Designing a nanobody against an Agrobacterium DUF7352 protein

A binder at this site has to serve two kinds of chemistry at once. The target, a DUF7352 domain-containing protein from Agrobacterium, presents leucines and valines that suit a hydrophobic partner, bordered by histidines and exposed backbone that call for well-placed hydrogen bonds. Covering the greasy side chains without stranding the polar groups is the problem.

The target sequence, possibly one domain of the protein: MAIAVHKQSIDLNKDVQSDSTVTLKLPPWSEILAIAEQEVGSGRLAVWYRCNPGLPSDCDRTIHVVGIGHPCPPKVKARYISTILLHGGSLVLHFFEEAA

The starting nanobody: EVQLLESGGGLVQAGDSLRLSCAASGRSFILSRMGWFRQAPGKEREFVAAIELFGPSTYYADSVKGRFTISRDNAKNTVYLQMNSLKPEDTAIYYCAARTRDSYSGTMKPSEVDYWGQGTQVTVSS

Residues are numbered sequentially along each chain, not by an antibody scheme. Every structure here is a model, and every verdict on binding is a prediction drawn from it.

At the start, the binder's I30 in CDR1 and F54 in CDR2 cover hydrophobic target residues, while D102 in CDR3 hydrogen-bonds to a target strand. Each variant is made from, and compared with, the best design so far.

1. Would the S28Y/I30P/R101K variant lose its grip on the target? Result: Yes, its predicted grip loosens. The model cannot place it reliably. In the starting CDR1, S28 hydrogen-bonds to the target's S42 backbone, and I30 packs against the target's L12, G43, L86 and L91 while its backbone bonds to H87. Proline has no backbone NH and stiffens a loop, so it is a plausible culprit, but the other mutations may contribute.

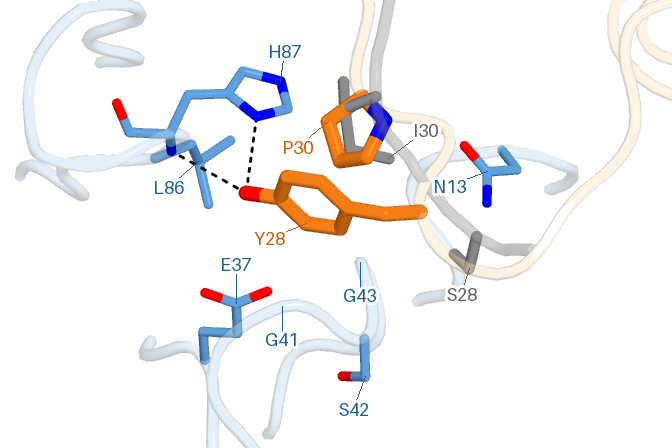
I30P and S28Y near the target's S42, G43, L86 and H87, with old side chains gray, new ones orange and target residues blue. Each close-up shows one of several predicted models, with close polar atoms joined by dashes; a bond that most other predictions lack is treated as absent in the text.

2. How does F29R/L31H/S103T rate as a change to the binder? Result: Most likely harmful to predicted binding. Beforehand, F29 rests on the target's H87, L31 has no lasting contact, and S103 in CDR3 grazes the target's I68. The variant has no dependable pose, so the contacts cannot explain the decline.

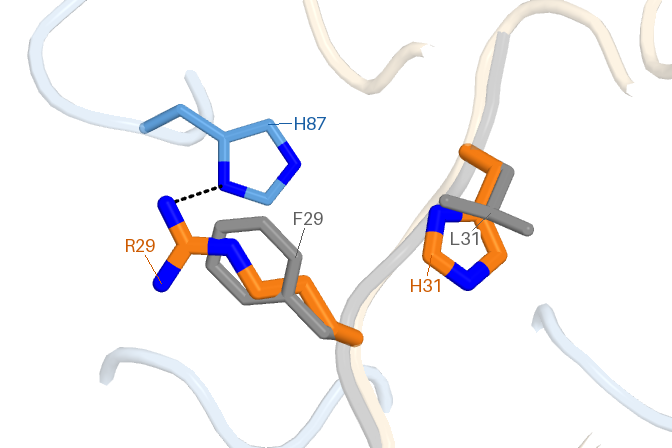
F29R and L31H, shown with the target's H87.

3. Does D102F raise binding? Result: It doesn't; predicted binding falls sharply. D102 packs against the target's I68 and L91, pairs backbone to backbone with S90, and uses its side chain to hydrogen-bond to the V92 backbone. Phenylalanine is much larger and cannot make that last bond. No clear pose emerges, which suggests that a small polar anchor matters more here than extra hydrophobic surface.

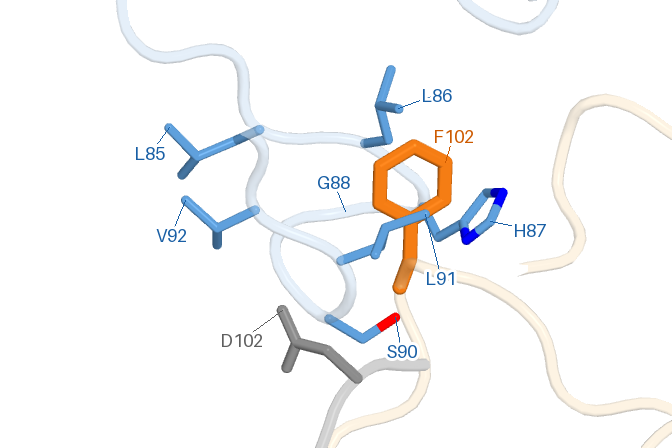
D102F laid onto the earlier design's pose, beside the target's S90, L91 and V92.

4. If S28N/P56L/D102I were made, would the grip weaken? Result: Yes, the predicted loss is large. The binding mode becomes uncertain. The mutations alter S28 at the target's S42, P56 in CDR2 at the target's P71, and D102. Isoleucine cannot replace aspartate's side-chain hydrogen bond, which fits the previous result, though it need not be the only cause.

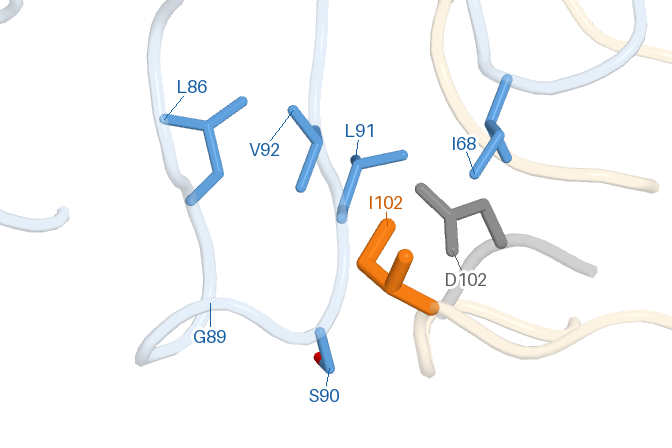
D102I laid onto the earlier design's pose, near the target's I68, S90, L91 and V92.

5. What is the verdict on R101G? Result: Probably harmful to modelled binding. R101 in CDR3 lies against the target's S90, and without it the model settles on no convincing arrangement. Glycine removes that packing and may also loosen the backbone right next to D102.

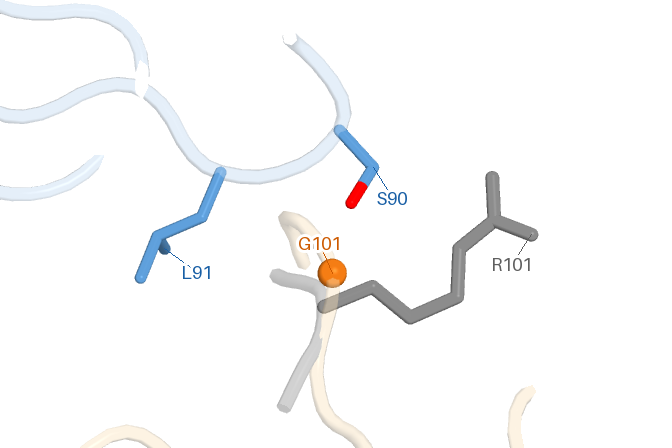
R101G beside the target's S90 and L91.

6. Does S103T strengthen binding? Result: It doesn't; predicted binding is about flat. Threonine adds a methyl group but, like serine, only brushes the target's I68. Elsewhere, the binder's F54 gains a backbone hydrogen bond to the target's S20, to no evident benefit. The starting design remains the best so far.

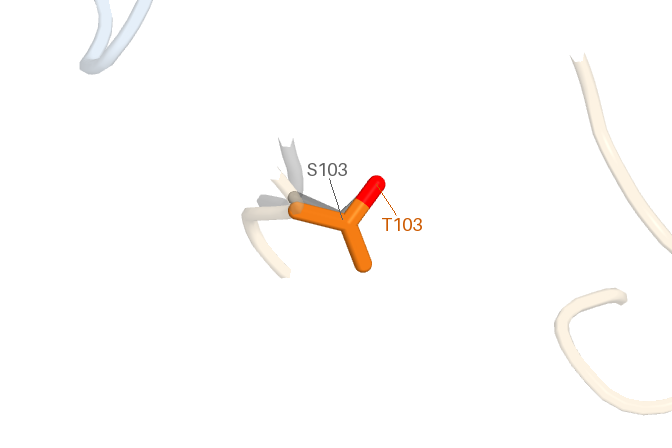
S103T, with no target residue close enough to be drawn.

7. Would L31H/L53W/G55A loosen the binder's hold? Result: No, the predicted hold tightens. Neither leucine had a steady contact. Now H31 just reaches the target's N13, and W53 in CDR2 hydrogen-bonds to the N13 backbone, something its ring NH allows and leucine's side chain does not. A55 packs on the target's H70, which glycine only skimmed. The binder's F29, F54 and R72 add bonds to the target's N13, S20 and V16, respectively, while some packing on H87, L91 and P71 is lost. No mutation can take sole credit, and all three are carried forward.

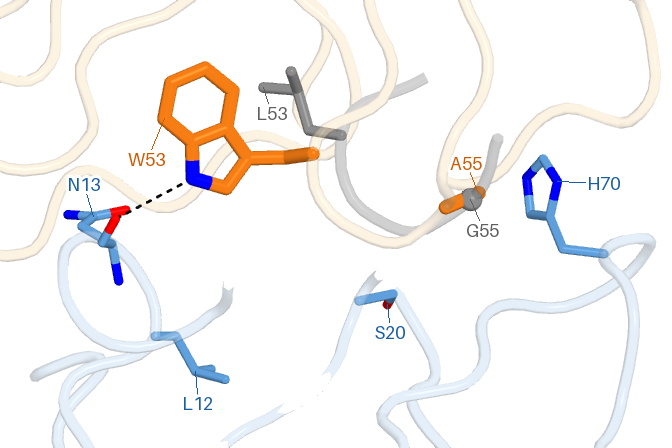
G55A and L53W with the target's L12, N13, S20 and H70.

8. How should S28D/P56A/D102Q be rated? Result: Most likely very harmful to predicted binding. In the best design so far, S28 bonds to the target's G41 backbone, P56 is marginal, and D102 still holds the target strand. The variant cannot be positioned with confidence. Glutamine is polar but longer than aspartate and uncharged, so polarity alone may not suffice at 102, although the other mutations cloud that reading.

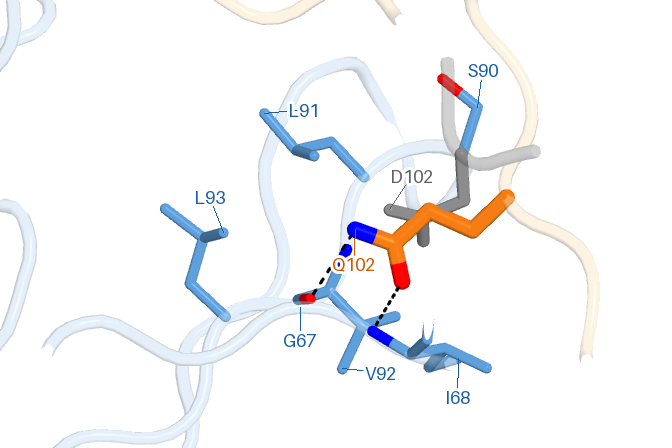
D102Q near the target's I68, S90, L91 and V92.

9. Does F29T/F54Q/A55Q improve binding? Result: It doesn't; computed binding drops steeply. F54 had covered the target's L12, V16, V65 and L93, with A55 against H70 and the F29 backbone bonded to N13. No trustworthy pose remains. Putting a polar amide on that hydrophobic patch is a likely cost, though it is not tested alone.

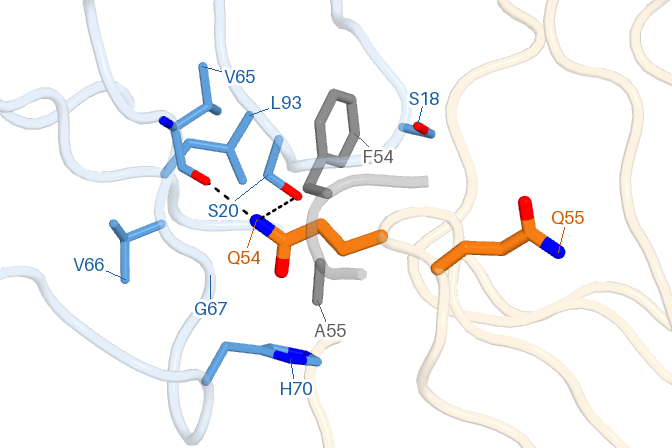
F54Q and A55Q among the target's S20, V65, H70 and L93.

10. Would S28L/I30Q/A55L cost the binder its grip? Result: Yes, the predicted grip is much weaker. The model leaves the complex unresolved. Leucine at 28 cannot keep serine's bond to the target's G41, glutamine at 30 is polar where isoleucine met the target's G43 and L86, and leucine at 55 may crowd the target's H70. Any of these could matter.

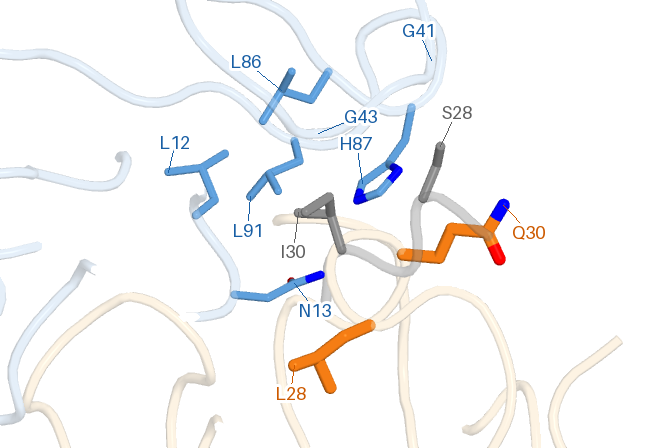
I30Q and S28L near the target's G41, G43, L86 and H87.

11. How does F29R rate on its own? Result: Most likely beneficial to predicted binding. Arginine keeps the backbone hydrogen bond to the target's N13. Elsewhere, I30 regains the target's L91 and S103 gains a backbone bond to the target's H70, so the benefit may be indirect. F29R is carried forward. It was also part of the unsuccessful variant 2, a reminder that a mutation's company matters.

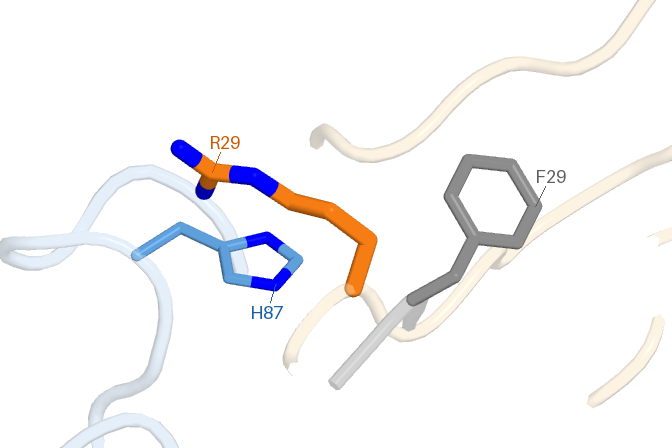
F29R with the target's H87.

12. Does I30G/W53F/R101G raise binding? Result: It doesn't; it lowers predicted binding. G30 makes backbone bonds to the target's N13 and H87 but gives up packing on L12, G43 and L91. F53 rests on the target's N13 without tryptophan's hydrogen bond, and G101 only grazes the target's S90 and L91. T100 picks up packing on the target's H87, but the gains apparently fail to cover the losses.

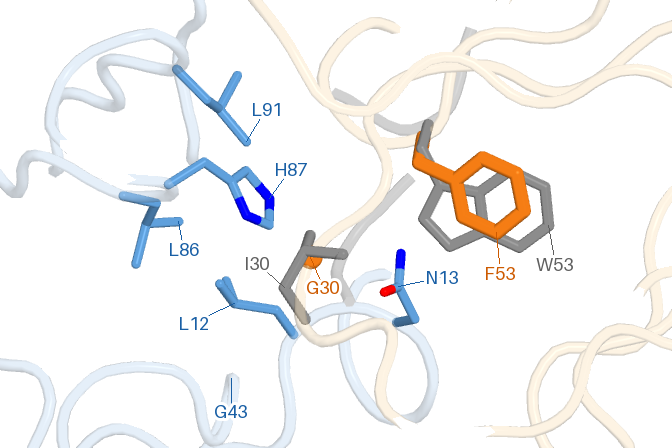
I30G and W53F near the target's L12, N13, G43, H87 and L91.

13. If R29F/H31F/A55G were made, would the hold slacken? Result: Yes, the predicted hold slackens greatly. F29 loses the backbone bond to the target's N13, F31 loses histidine's bond and packing there, and W53 lets go of N13 too. G55 trades packing on the target's H70 for a backbone bond to S20, while F54 loses its own. Despite some new contacts elsewhere, the unravelling around N13 is a likely explanation.

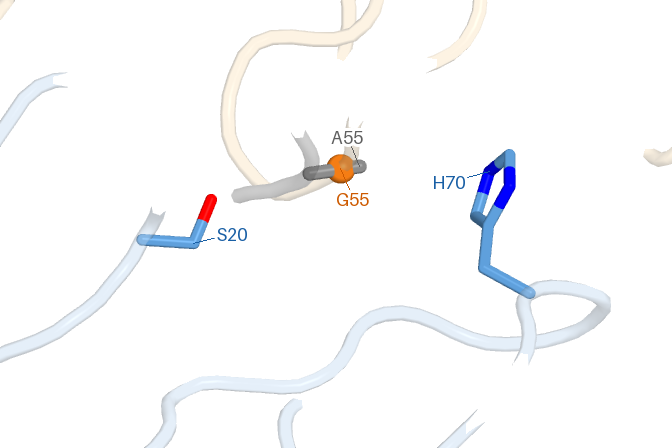
A55G with the target's S20 and H70.

14. How does S105Q rate as a modification? Result: Probably beneficial to modelled binding. S105 in CDR3 hardly reaches the target's H70, whereas glutamine hydrogen-bonds to the target's G69 backbone. The longer side chain seems to bridge a gap that serine cannot. S105Q joins the best design so far.

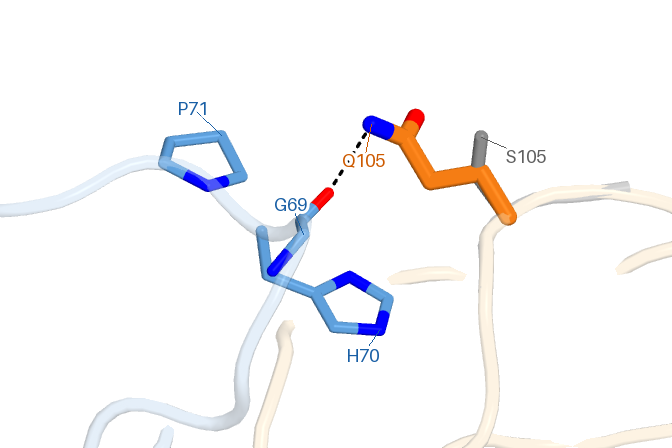
S105Q beside the target's G69, H70 and P71.

15. Does S103T raise binding in this newer background? Result: It doesn't; predicted binding barely moves. T103 keeps the backbone bond to the target's H70 and adds one through its side chain. The binder's R72 gains a bond to the target's V16, while Y104 loses packing on the target's I68. These changes may cancel, and serine stays.

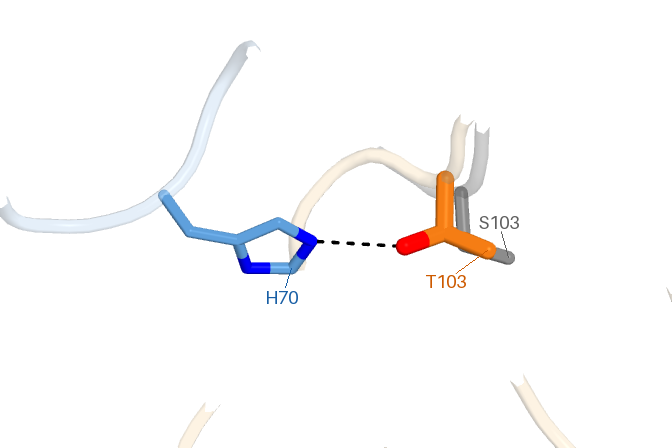
S103T next to the target's H70.

16. Would T100S weaken the grip? Result: Yes, the computed grip weakens. Either residue at this CDR3 position makes a backbone bond to the target's H87. Y104 slips off the target's I68, but that also happened in variant 15 with no net penalty, so the contacts do not fully explain it. Threonine's branched side chain may help shape the loop.

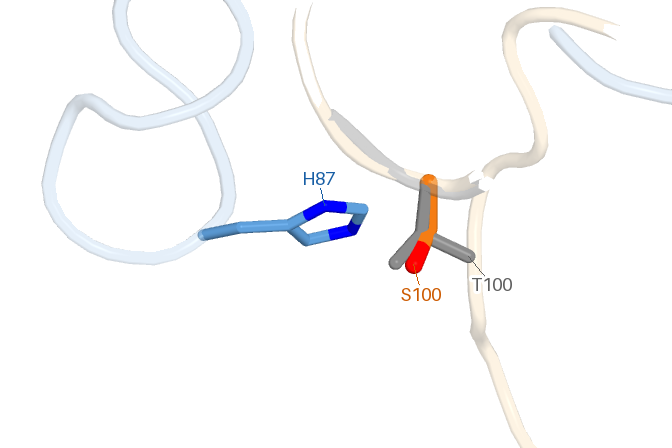
T100S next to the target's H87.

17. What is the verdict on S28T/R29F/W53S? Result: Most likely very harmful to predicted binding. S28 is peripheral by now, but R29 packs on the target's H87, and W53 both packs on and bonds to the target's N13. The variant yields no credible pose. Serine is probably too short to stand in for tryptophan, and reversing the helpful F29R may add to the damage.

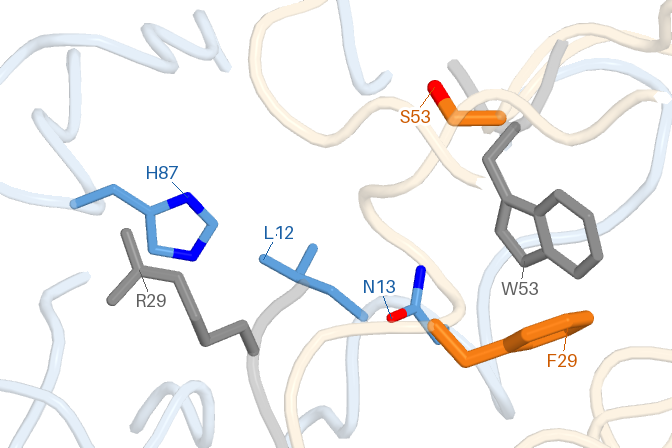
W53S and R29F laid onto the earlier design's pose, with the target's L12, N13 and H87.

18. Does Y104S increase binding? Result: It doesn't; predicted binding falls a long way. The tyrosine in CDR3 lies against the target's I68 and G69, while serine makes no sustained contact. The binder also loses R29's packing on the target's H87, H31's bond to N13 and S103's bond to H70, although T100 gains packing on H87. The ring appears to help seat the wider interface.

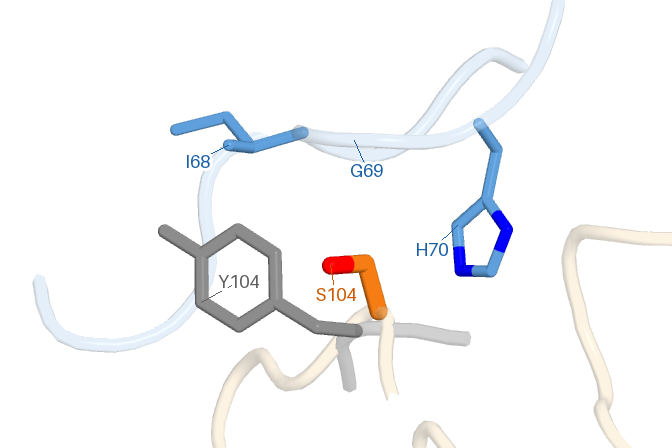
Y104S near the target's I68, G69 and H70.

The best design overall is variant 14, which carries F29R/L31H/L53W/G55A/S105Q. It is predicted to bind far better than the starting nanobody, and its interface is modelled with confidence.

Its sequence: EVQLLESGGGLVQAGDSLRLSCAASGRSRIHSRMGWFRQAPGKEREFVAAIEWFAPSTYYADSVKGRFTISRDNAKNTVYLQMNSLKPEDTAIYYCAARTRDSYQGTMKPSEVDYWGQGTQVTVSS

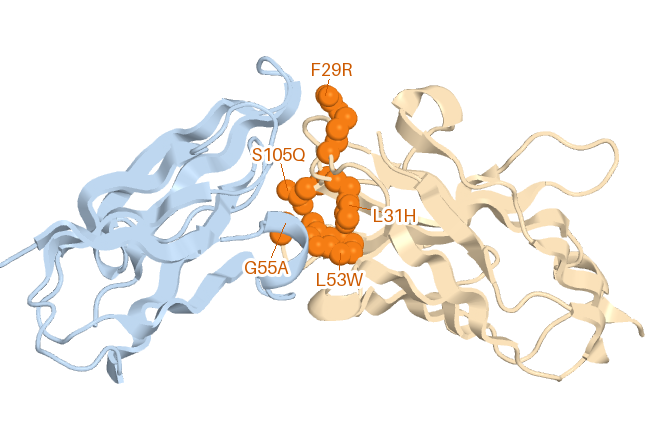
The whole final complex, with the target pale blue, the binder pale orange and side chains that differ from the start as orange spheres.

So what does this target want? The predictions favor aspartate at binder position 102, bonded to the target's strand at S90 and V92, and tyrosine at 104, lying over I68 and G69. Around them, they favor T100, R101 and a glutamine at 105 that reaches the target's G69 backbone. Serine and threonine do about equally well at 103.

In CDR1 and CDR2, the predictions favor arginine at 29 and, on evidence from combined mutations, hydrophobic I30 and F54 over the target's leucines and valines. Similar evidence supports H31 and W53, rings that both pack on and hydrogen-bond to the target's N13, and a small alanine at 55 against the target's H70.

They argue against replacing D102 with a bulky or hydrophobic residue, shrinking T100, R101 or Y104, putting polar side chains at 30 or 54, and stripping away the bonds to the target's N13. An extra hydrogen bond does not by itself guarantee a better prediction, particularly when packing is lost along the way.